# Side-chain swaps in a minibinder against a Xanthomonas DUF3757 protein

The target is a DUF3757 domain-containing protein from Xanthomonas.

Target sequence: MKHPLSTVIFFGMLMLSLQPSTAFGQEHSPQSAKCPEPAAVHYDAAHYRAVADVEFSAGSGAYGRGDWVSTKQPDQGVPIKLSSVLFYGKQPGKSKTESESEGTLVNCTYELRNHKQVDLAYFDRSTPNQQRNLIVVPKRPSRWQLDQKTPAPTLDAFYSCTQSAKDCAFEPRRLE

Starting binder sequence: NDPNEFNPYLIEDGKLRQVDSVDPSLFDPSKKNLIQFIEHDGVDYLAIIRRAKAGKVYLFLLPRPQ

Computed backbone of the complex, before any changes:
Amino acid sequence: MKHPLSTVIFFGMLMLSLQPSTAFGQEHSPQSAKCPEPAAVHYDAAHYRAVADVEFSAGSGAYGRGDWVSTKQPDQGVPIKLSSVLFYGKQPGKSKTESESEGTLVNCTYELRNHKQVDLAYFDRSTPNQQRNLIVVPKRPSRWQLDQKTPAPTLDAFYSCTQSAKDCAFEPRRLE
Amino acid sequence: NDPNEFNPYLIEDGKLRQVDSVDPSLFDPSKKNLIQFIEHDGVDYLAIIRRAKAGKVYLFLLPRPQ
Repeated sequence: MKHPLSTVIFFGMLMLSLQPSTAFGQEHSPQSAKCPEPAAVHYDAAHYRAVADVEFSAGSGAYGRGDWVSTKQPDQGVPIKLSSVLFYGKQPGKSKTESESEGTLVNCTYELRNHKQVDLAYFDRSTPNQQRNLIVVPKRPSRWQLDQKTPAPTLDAFYSCTQSAKDCAFEPRRLE
Repeated sequence: NDPNEFNPYLIEDGKLRQVDSVDPSLFDPSKKNLIQFIEHDGVDYLAIIRRAKAGKVYLFLLPRPQ
């Protein structure tokens, strides 16, 4: 049995999140980005958090100021390892067009000292009331493997990369 | 029910209604879905939120590994 997920905060975030996507700097970003090292992740005010500044296009100066942020949770110790990175899109390395190569960088997952895991997702500081997803292209497609299928043909799939931040690097394209 | 099974909902007038299936033709395949993290009663979920034709909004809710 599933509980209804109709909290005021949830609906407010949902309504704001469903406005038409406006990609800040719709140009390609040639910059390589990666999940932060575990030492850059800190617990503050009920969240694990790290800086997530990204540049979206070379020479134009367009960039995003953001944070990797966990859900609200108690302090469970320090992050010791980047354990995985999650991508939602079409299979990396199998796309024929640039738009088919793009997908959402869903989260960076860290193992804590107590061996539990915490997921940090991109939070756009510039539009805190209108959350957008970080759209990327995986830089090393062969390092990403199917993590979870979705049961509907209208949905893409989840792919994970587990080897290292460098192996799991990505190219930020826009916020959408 | 398997906690990893897909659970589609239609959002209408601020309420969630579980649906049996979703017609794929309601969506533009060139548009990216919105991913959000939702915590409810100590459980984390991944939500795939997709706008369909006629202003309808669907929520595809997936439990996250604990």

All structures and binding effects described here are computed predictions, not measurements.

## F27S

Is binding to the target preserved in the F27S variant? Yes, predicted binding is essentially preserved. Phe27, in a binder loop, has no consistent partner on the target. The smaller serine rests against the target's Thr154 in a shifted pose, but the contact brings no evident benefit. The starting design remains the template, the best design so far and the basis for the next swap.

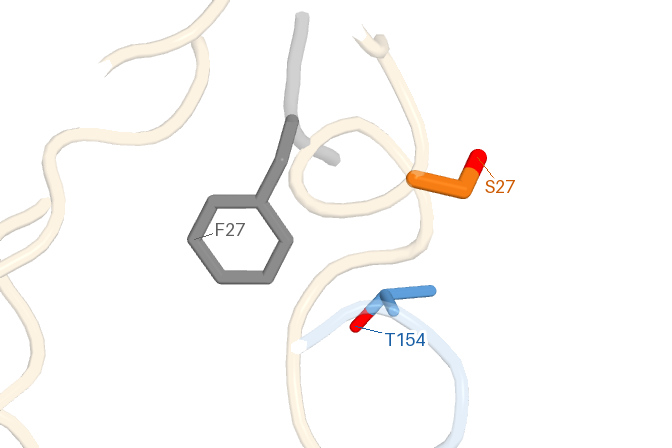
F27S near target Thr154, with the old binder laid onto the new pose, the old side chain in gray, the new one in orange and the target residue in blue. Only one of the repeated predictions is pictured each time, with dashes for its possible hydrogen bonds; the description keeps to bonds found in a majority of the models.

## N33P

Following N33P, how does the binder compare with the template? It is predicted to bind far better. The binder's loop residue Asn33 both packs against and hydrogen-bonds to target Tyr88. Proline keeps the packing and gives up the hydrogen bond.

In the adjoining binder strand, Leu34, Ile35 and Phe37 gain contacts with target Arg132, Val106 and Asp119, respectively, while binder Leu46 and Ile48 lose theirs with target Val106 and Tyr88. Proline restricts the backbone, so it may hold the start of this strand in a shape that suits the target. N33P is carried forward in the new template.

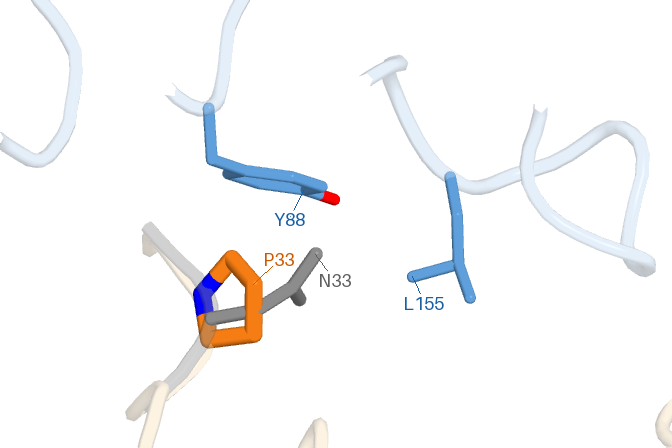
N33P with target Tyr88 and Leu155.

## K32P

Is the effect of K32P on affinity positive, negative or null? The computed effect is negative, so the template keeps Lys32. This loop lysine hydrogen-bonds to the backbone of target Glu102 and lies against Glu102 and Ile135, though it also sits near the like charge of target Arg174.

Proline touches target Ile135 and Glu176 but cannot donate the hydrogen bond, and the pose shifts. Losing the lysine's reach and bonding seems to cost more than relieving the repulsion gains.

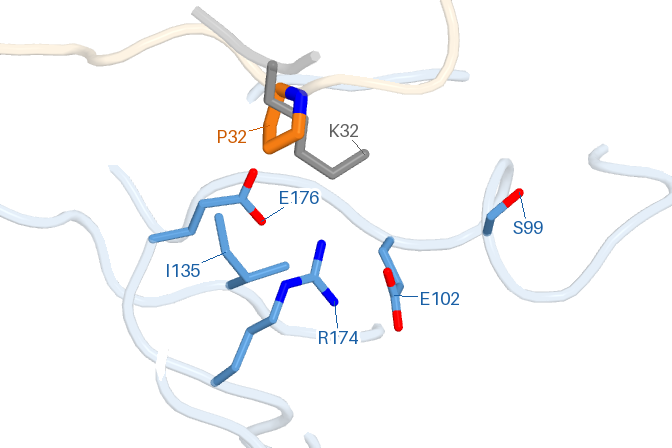
K32P with target Ser99, Glu102, Ile135, Arg174 and Glu176.

## F60K

Were the binder to carry F60K, how would it fare against the template? It is expected to fare far worse, and the swap is dropped. Phe60, on the binder's fifth strand, rests on Ala152 and Leu155 in a target loop. Lysine meets target Pro151 instead, in a shifted pose. A flexible, charged side chain is probably a poor substitute for a flat ring against these nonpolar residues.

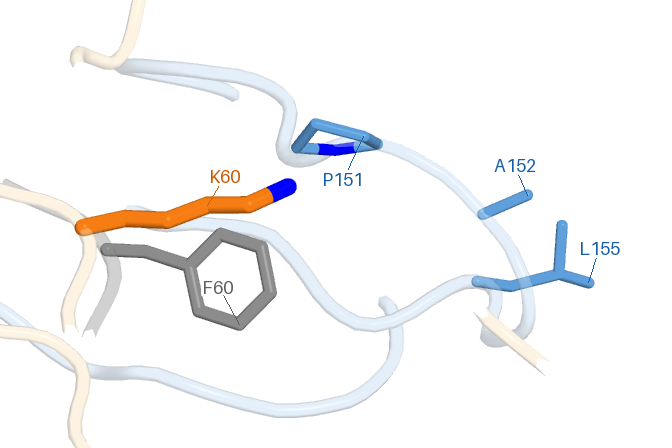
F60K with target Pro151, Ala152 and Leu155.

## I35T

Would I35T be considered an affinity-maturing swap? No, it sharply erodes predicted affinity, and Ile35 stays. From the binder's third strand, this isoleucine packs against target Tyr88, Thr104 and Val106, while its backbone hydrogen-bonds to target Asn133.

The threonine variant cannot be placed reliably on the target, so its contacts are unknown. Threonine is branched like isoleucine but smaller and polar, which suggests that this site needs hydrophobic bulk.

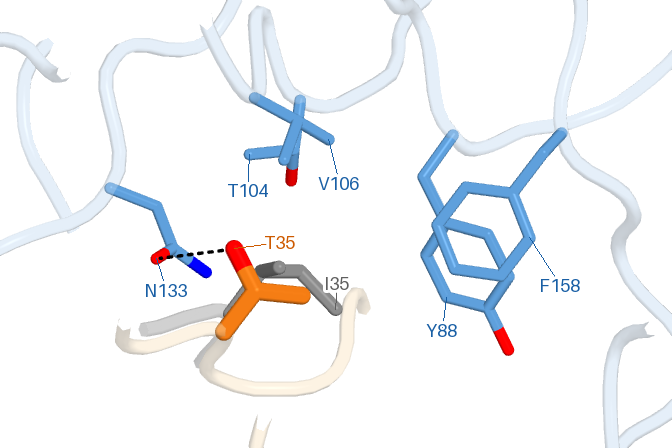
I35T with target Tyr88, Thr104, Val106, Asn133 and Phe158.

## F60M

Does the F60M variant preserve binding? No, modelled binding is greatly reduced, and the template is unchanged. Methionine trades the binder ring's contacts with target Ala152 and Leu155 for one with Pro151. The pose shifts, bringing binder Asn4 and Phe6 to target Gln148 but parting binder Leu34 from target Arg132. Since methionine is uncharged, charge alone is unlikely to explain the lysine result at this position.

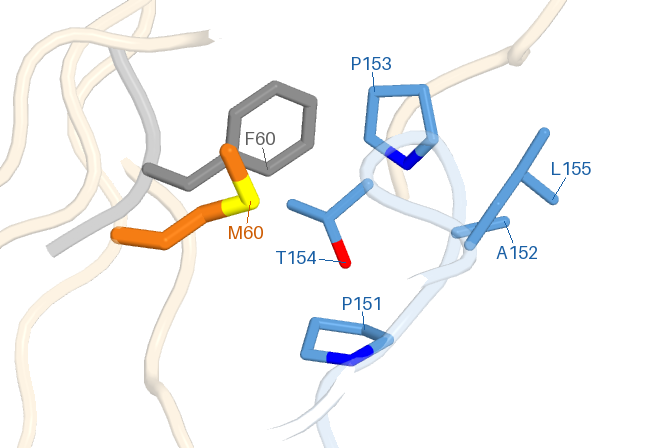
F60M beside the target loop from Pro151 to Leu155.

## F60I

With F60I, how does binding compare with that of the template? It is predicted to be far worse, so Phe60 is retained. In a shifted pose, isoleucine only grazes target Leu155 and no longer reaches Ala152. Charged, flexible nonpolar and branched nonpolar replacements all do badly here, pointing to a need for the broad aromatic ring itself.

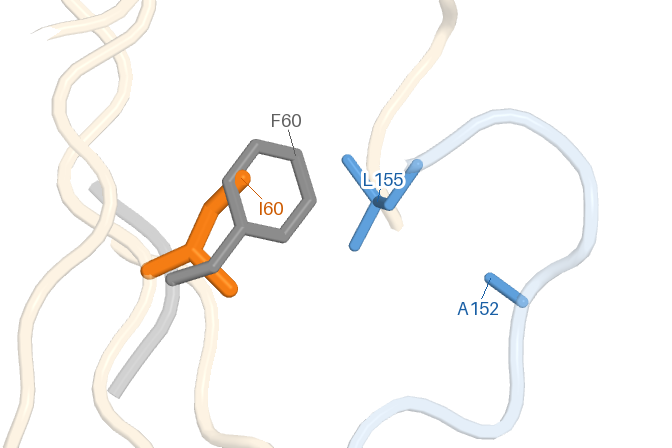
F60I with target Ala152 and Leu155.

## V57A

Does V57A move affinity up, down or not at all? Predicted affinity goes down, and the swap is set aside. Val57, on the binder's fifth strand, sits against target Leu18, which the shorter alanine only brushes. The pose shifts, and binder His40 loses target Ser6 and Phe10. New contacts from binder Asn1 and Pro3 to target Ala152 and Pro153 apparently do not make up for the lost packing.

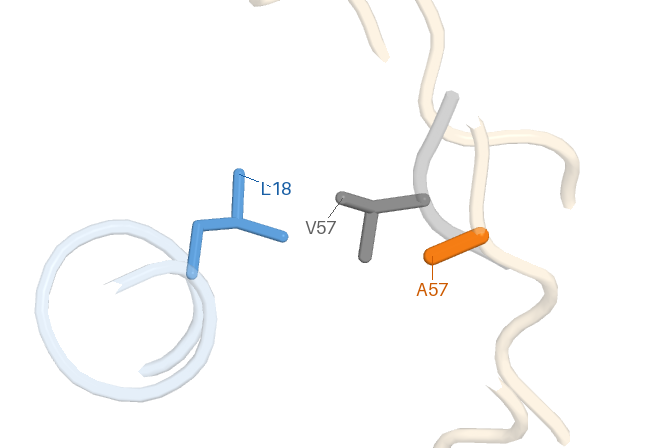
V57A with target Leu18.

## L16R

How would a binder carrying L16R fare relative to the template? It is expected to bind worse, so Leu16 stays. This leucine, on the binder's second strand, leans on target Phe11. Arginine finds no lasting partner, and the pose shifts. The likely cost is the loss of a hydrophobic pairing that the long, charged side chain does not reproduce.

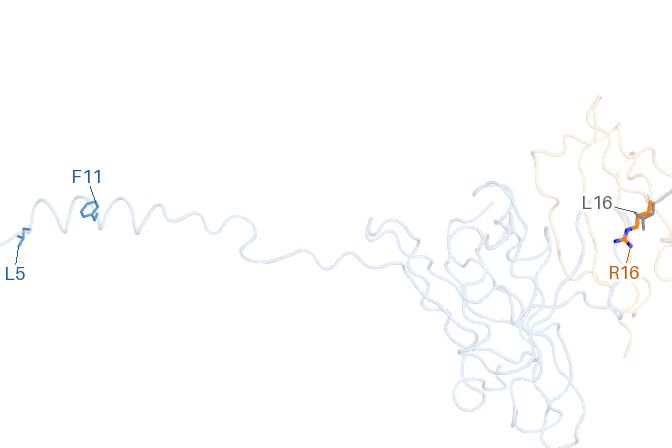
L16R with target Leu5 and Phe11.

## H40I

Does H40I count as an affinity-maturing swap? No, computed affinity falls steeply, and the template keeps His40. This residue on the binder's third strand hydrogen-bonds to the backbone of target Pro4 and nestles against Leu5, Ser6 and Phe10. No dependable pose emerges with isoleucine. Its side chain offers neither a ring nor a hydrogen bond, and either loss could be responsible.

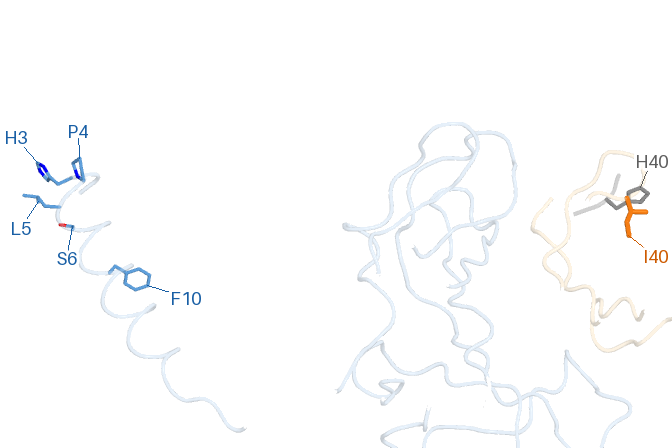
H40I with target His3, Pro4, Leu5, Ser6 and Phe10.

## L61K

Is binding preserved with L61K? No, it is predicted to be much weaker, and the swap is not kept. Leu61, on the binder's fifth strand, touches target Leu5, whereas lysine makes no stable contact. As the pose shifts, binder Lys32 leaves target Glu102 and Ile135. Binder Pro33 and Arg51 gain hydrogen bonds to target Asn133 and Glu176, respectively, but these seem not to offset the lost packing.

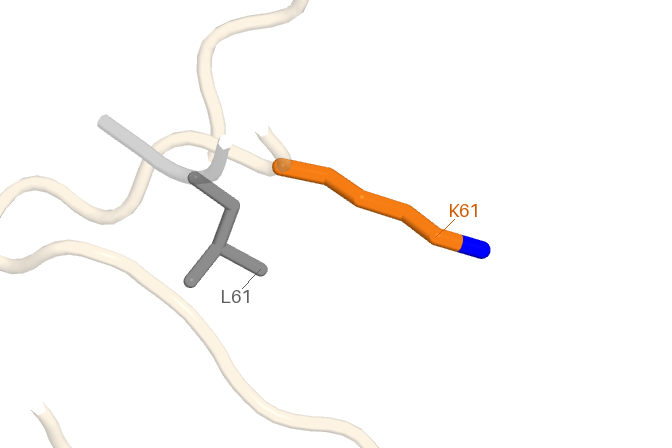
L61K with the old binder laid onto the new pose and no target residue near enough to be drawn.

## L62R

Following L62R, how does the variant compare with the template? It is predicted to bind comparably, so the template stands. Leu62, also on the binder's fifth strand, packs against target Pro151 and Phe158. Arginine instead lies against target Gln148 and hydrogen-bonds to it. In the shifted pose, binder Phe6 reaches target Phe158, and these new contacts may together compensate for the missing leucine.

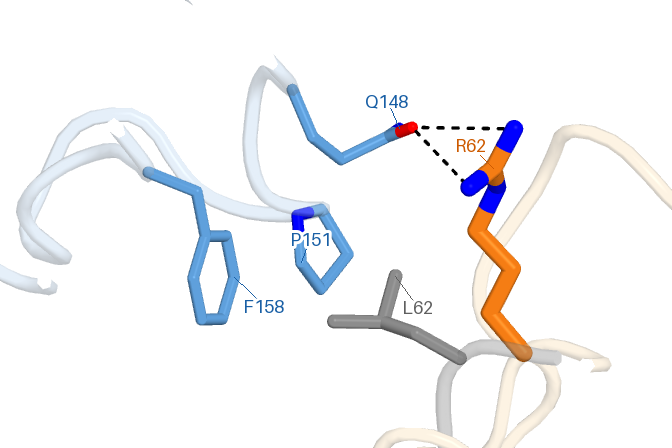
L62R with target Gln148, Pro151 and Phe158.

## Y45V

Is the effect of Y45V positive, negative or null? The modelled effect on affinity is negative, and Tyr45 stays. From the binder's fourth strand, the tyrosine reaches target Leu5, while valine holds no regular contact, probably because it is too short. The pose also shifts, separating binder Ile35 from target Thr104.

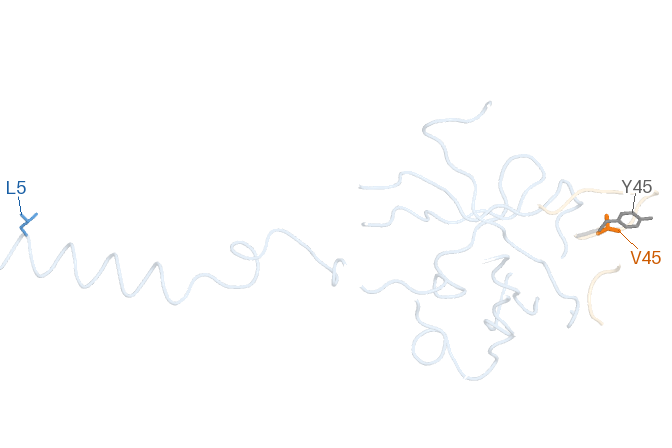
Y45V with target Leu5.

## I35K

Were the binder to carry I35K, how would it fare? It is expected to bind far worse than the template, which keeps Ile35. The isoleucine's contacts with target Tyr88, Thr104, Val106 and Asn133 disappear. The binder takes a different pose, in which lysine hydrogen-bonds to the backbone of target Tyr122 and Arg132 and rests on Phe123. As with threonine, the original site appears to disfavor a polar side chain.

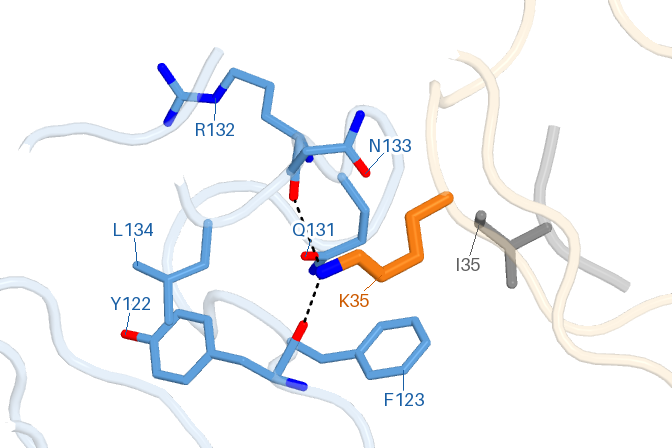
I35K with the old binder laid onto the new pose, near target residues including Tyr122, Phe123, Arg132 and Asn133.

## F37L

Would F37L be considered an affinity-maturing swap? Yes, it improves predicted affinity and joins the template. Phe37, on the binder's third strand, packs against target Asn107, Asp119 and Ala121. Leucine keeps the latter two and exchanges Asn107 for Thr71, while binder Leu46 regains target Val106. The smaller hydrophobic side chain may let the binder settle more comfortably on the target's strands.

The pose shifts, and binder Leu34, Ile35 and Ile38 lose target Ser17, Thr104 and Phe10, respectively. Each of these losses also occurs among the poorer variants, so they do not by themselves explain an outcome.

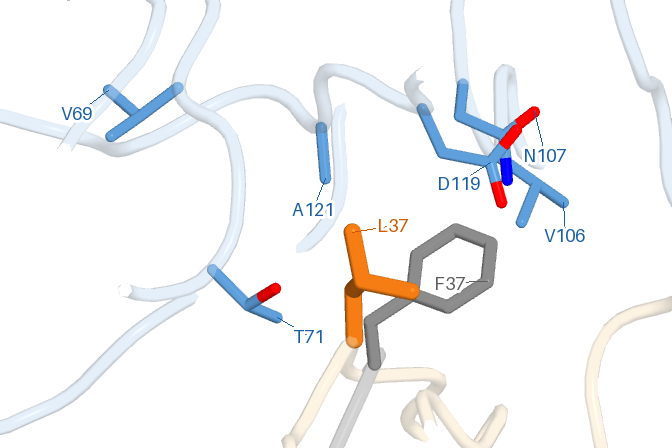
F37L with target Val69, Thr71, Val106, Asn107, Asp119 and Ala121.

## N33P with F37L

The best design overall carries N33P and F37L. It is predicted to bind far better than the start, and its interface is modelled with confidence.

Final binder sequence: NDPNEFNPYLIEDGKLRQVDSVDPSLFDPSKKPLIQLIEHDGVDYLAIIRRAKAGKVYLFLLPRPQ

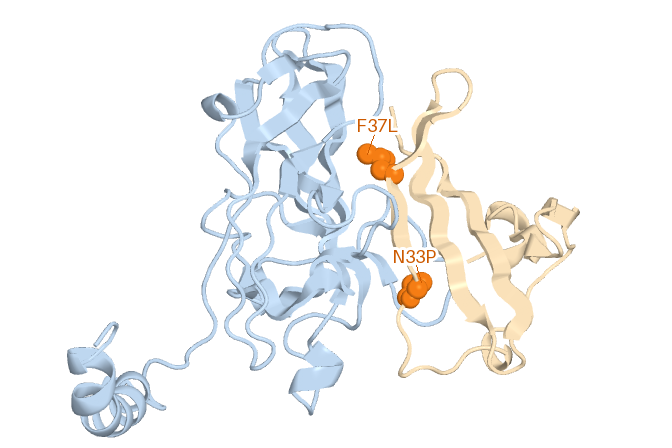
The whole final complex, with the target in pale blue, the binder in pale orange and the N33P and F37L side chains as orange spheres.

The predictions favor nonpolar binder residues against the target's strands: proline at 33 on Tyr88, isoleucine at 35 on Tyr88, Val106 and Phe158, and leucine at 37 by Ala121. They also favor the ring of binder Phe60 on the target loop, where it finally meets Pro153 and Thr154, and lysine over proline at 32. Binder Leu46 and Ile48 add packing, and Arg64 forms a salt bridge with target Asp119, though no variant tests these three.

Binder Leu16, His40, Tyr45, Val57 and Leu61 are each preferred to the replacement tried. The reason is less certain, because their contacts with the target's N-terminal stretch are absent from the final interface. Serine at 27 and arginine at 62 are tolerated. The predictions argue most strongly against polar residues at 35, nonaromatic residues at 60, isoleucine at 40 and lysine at 61.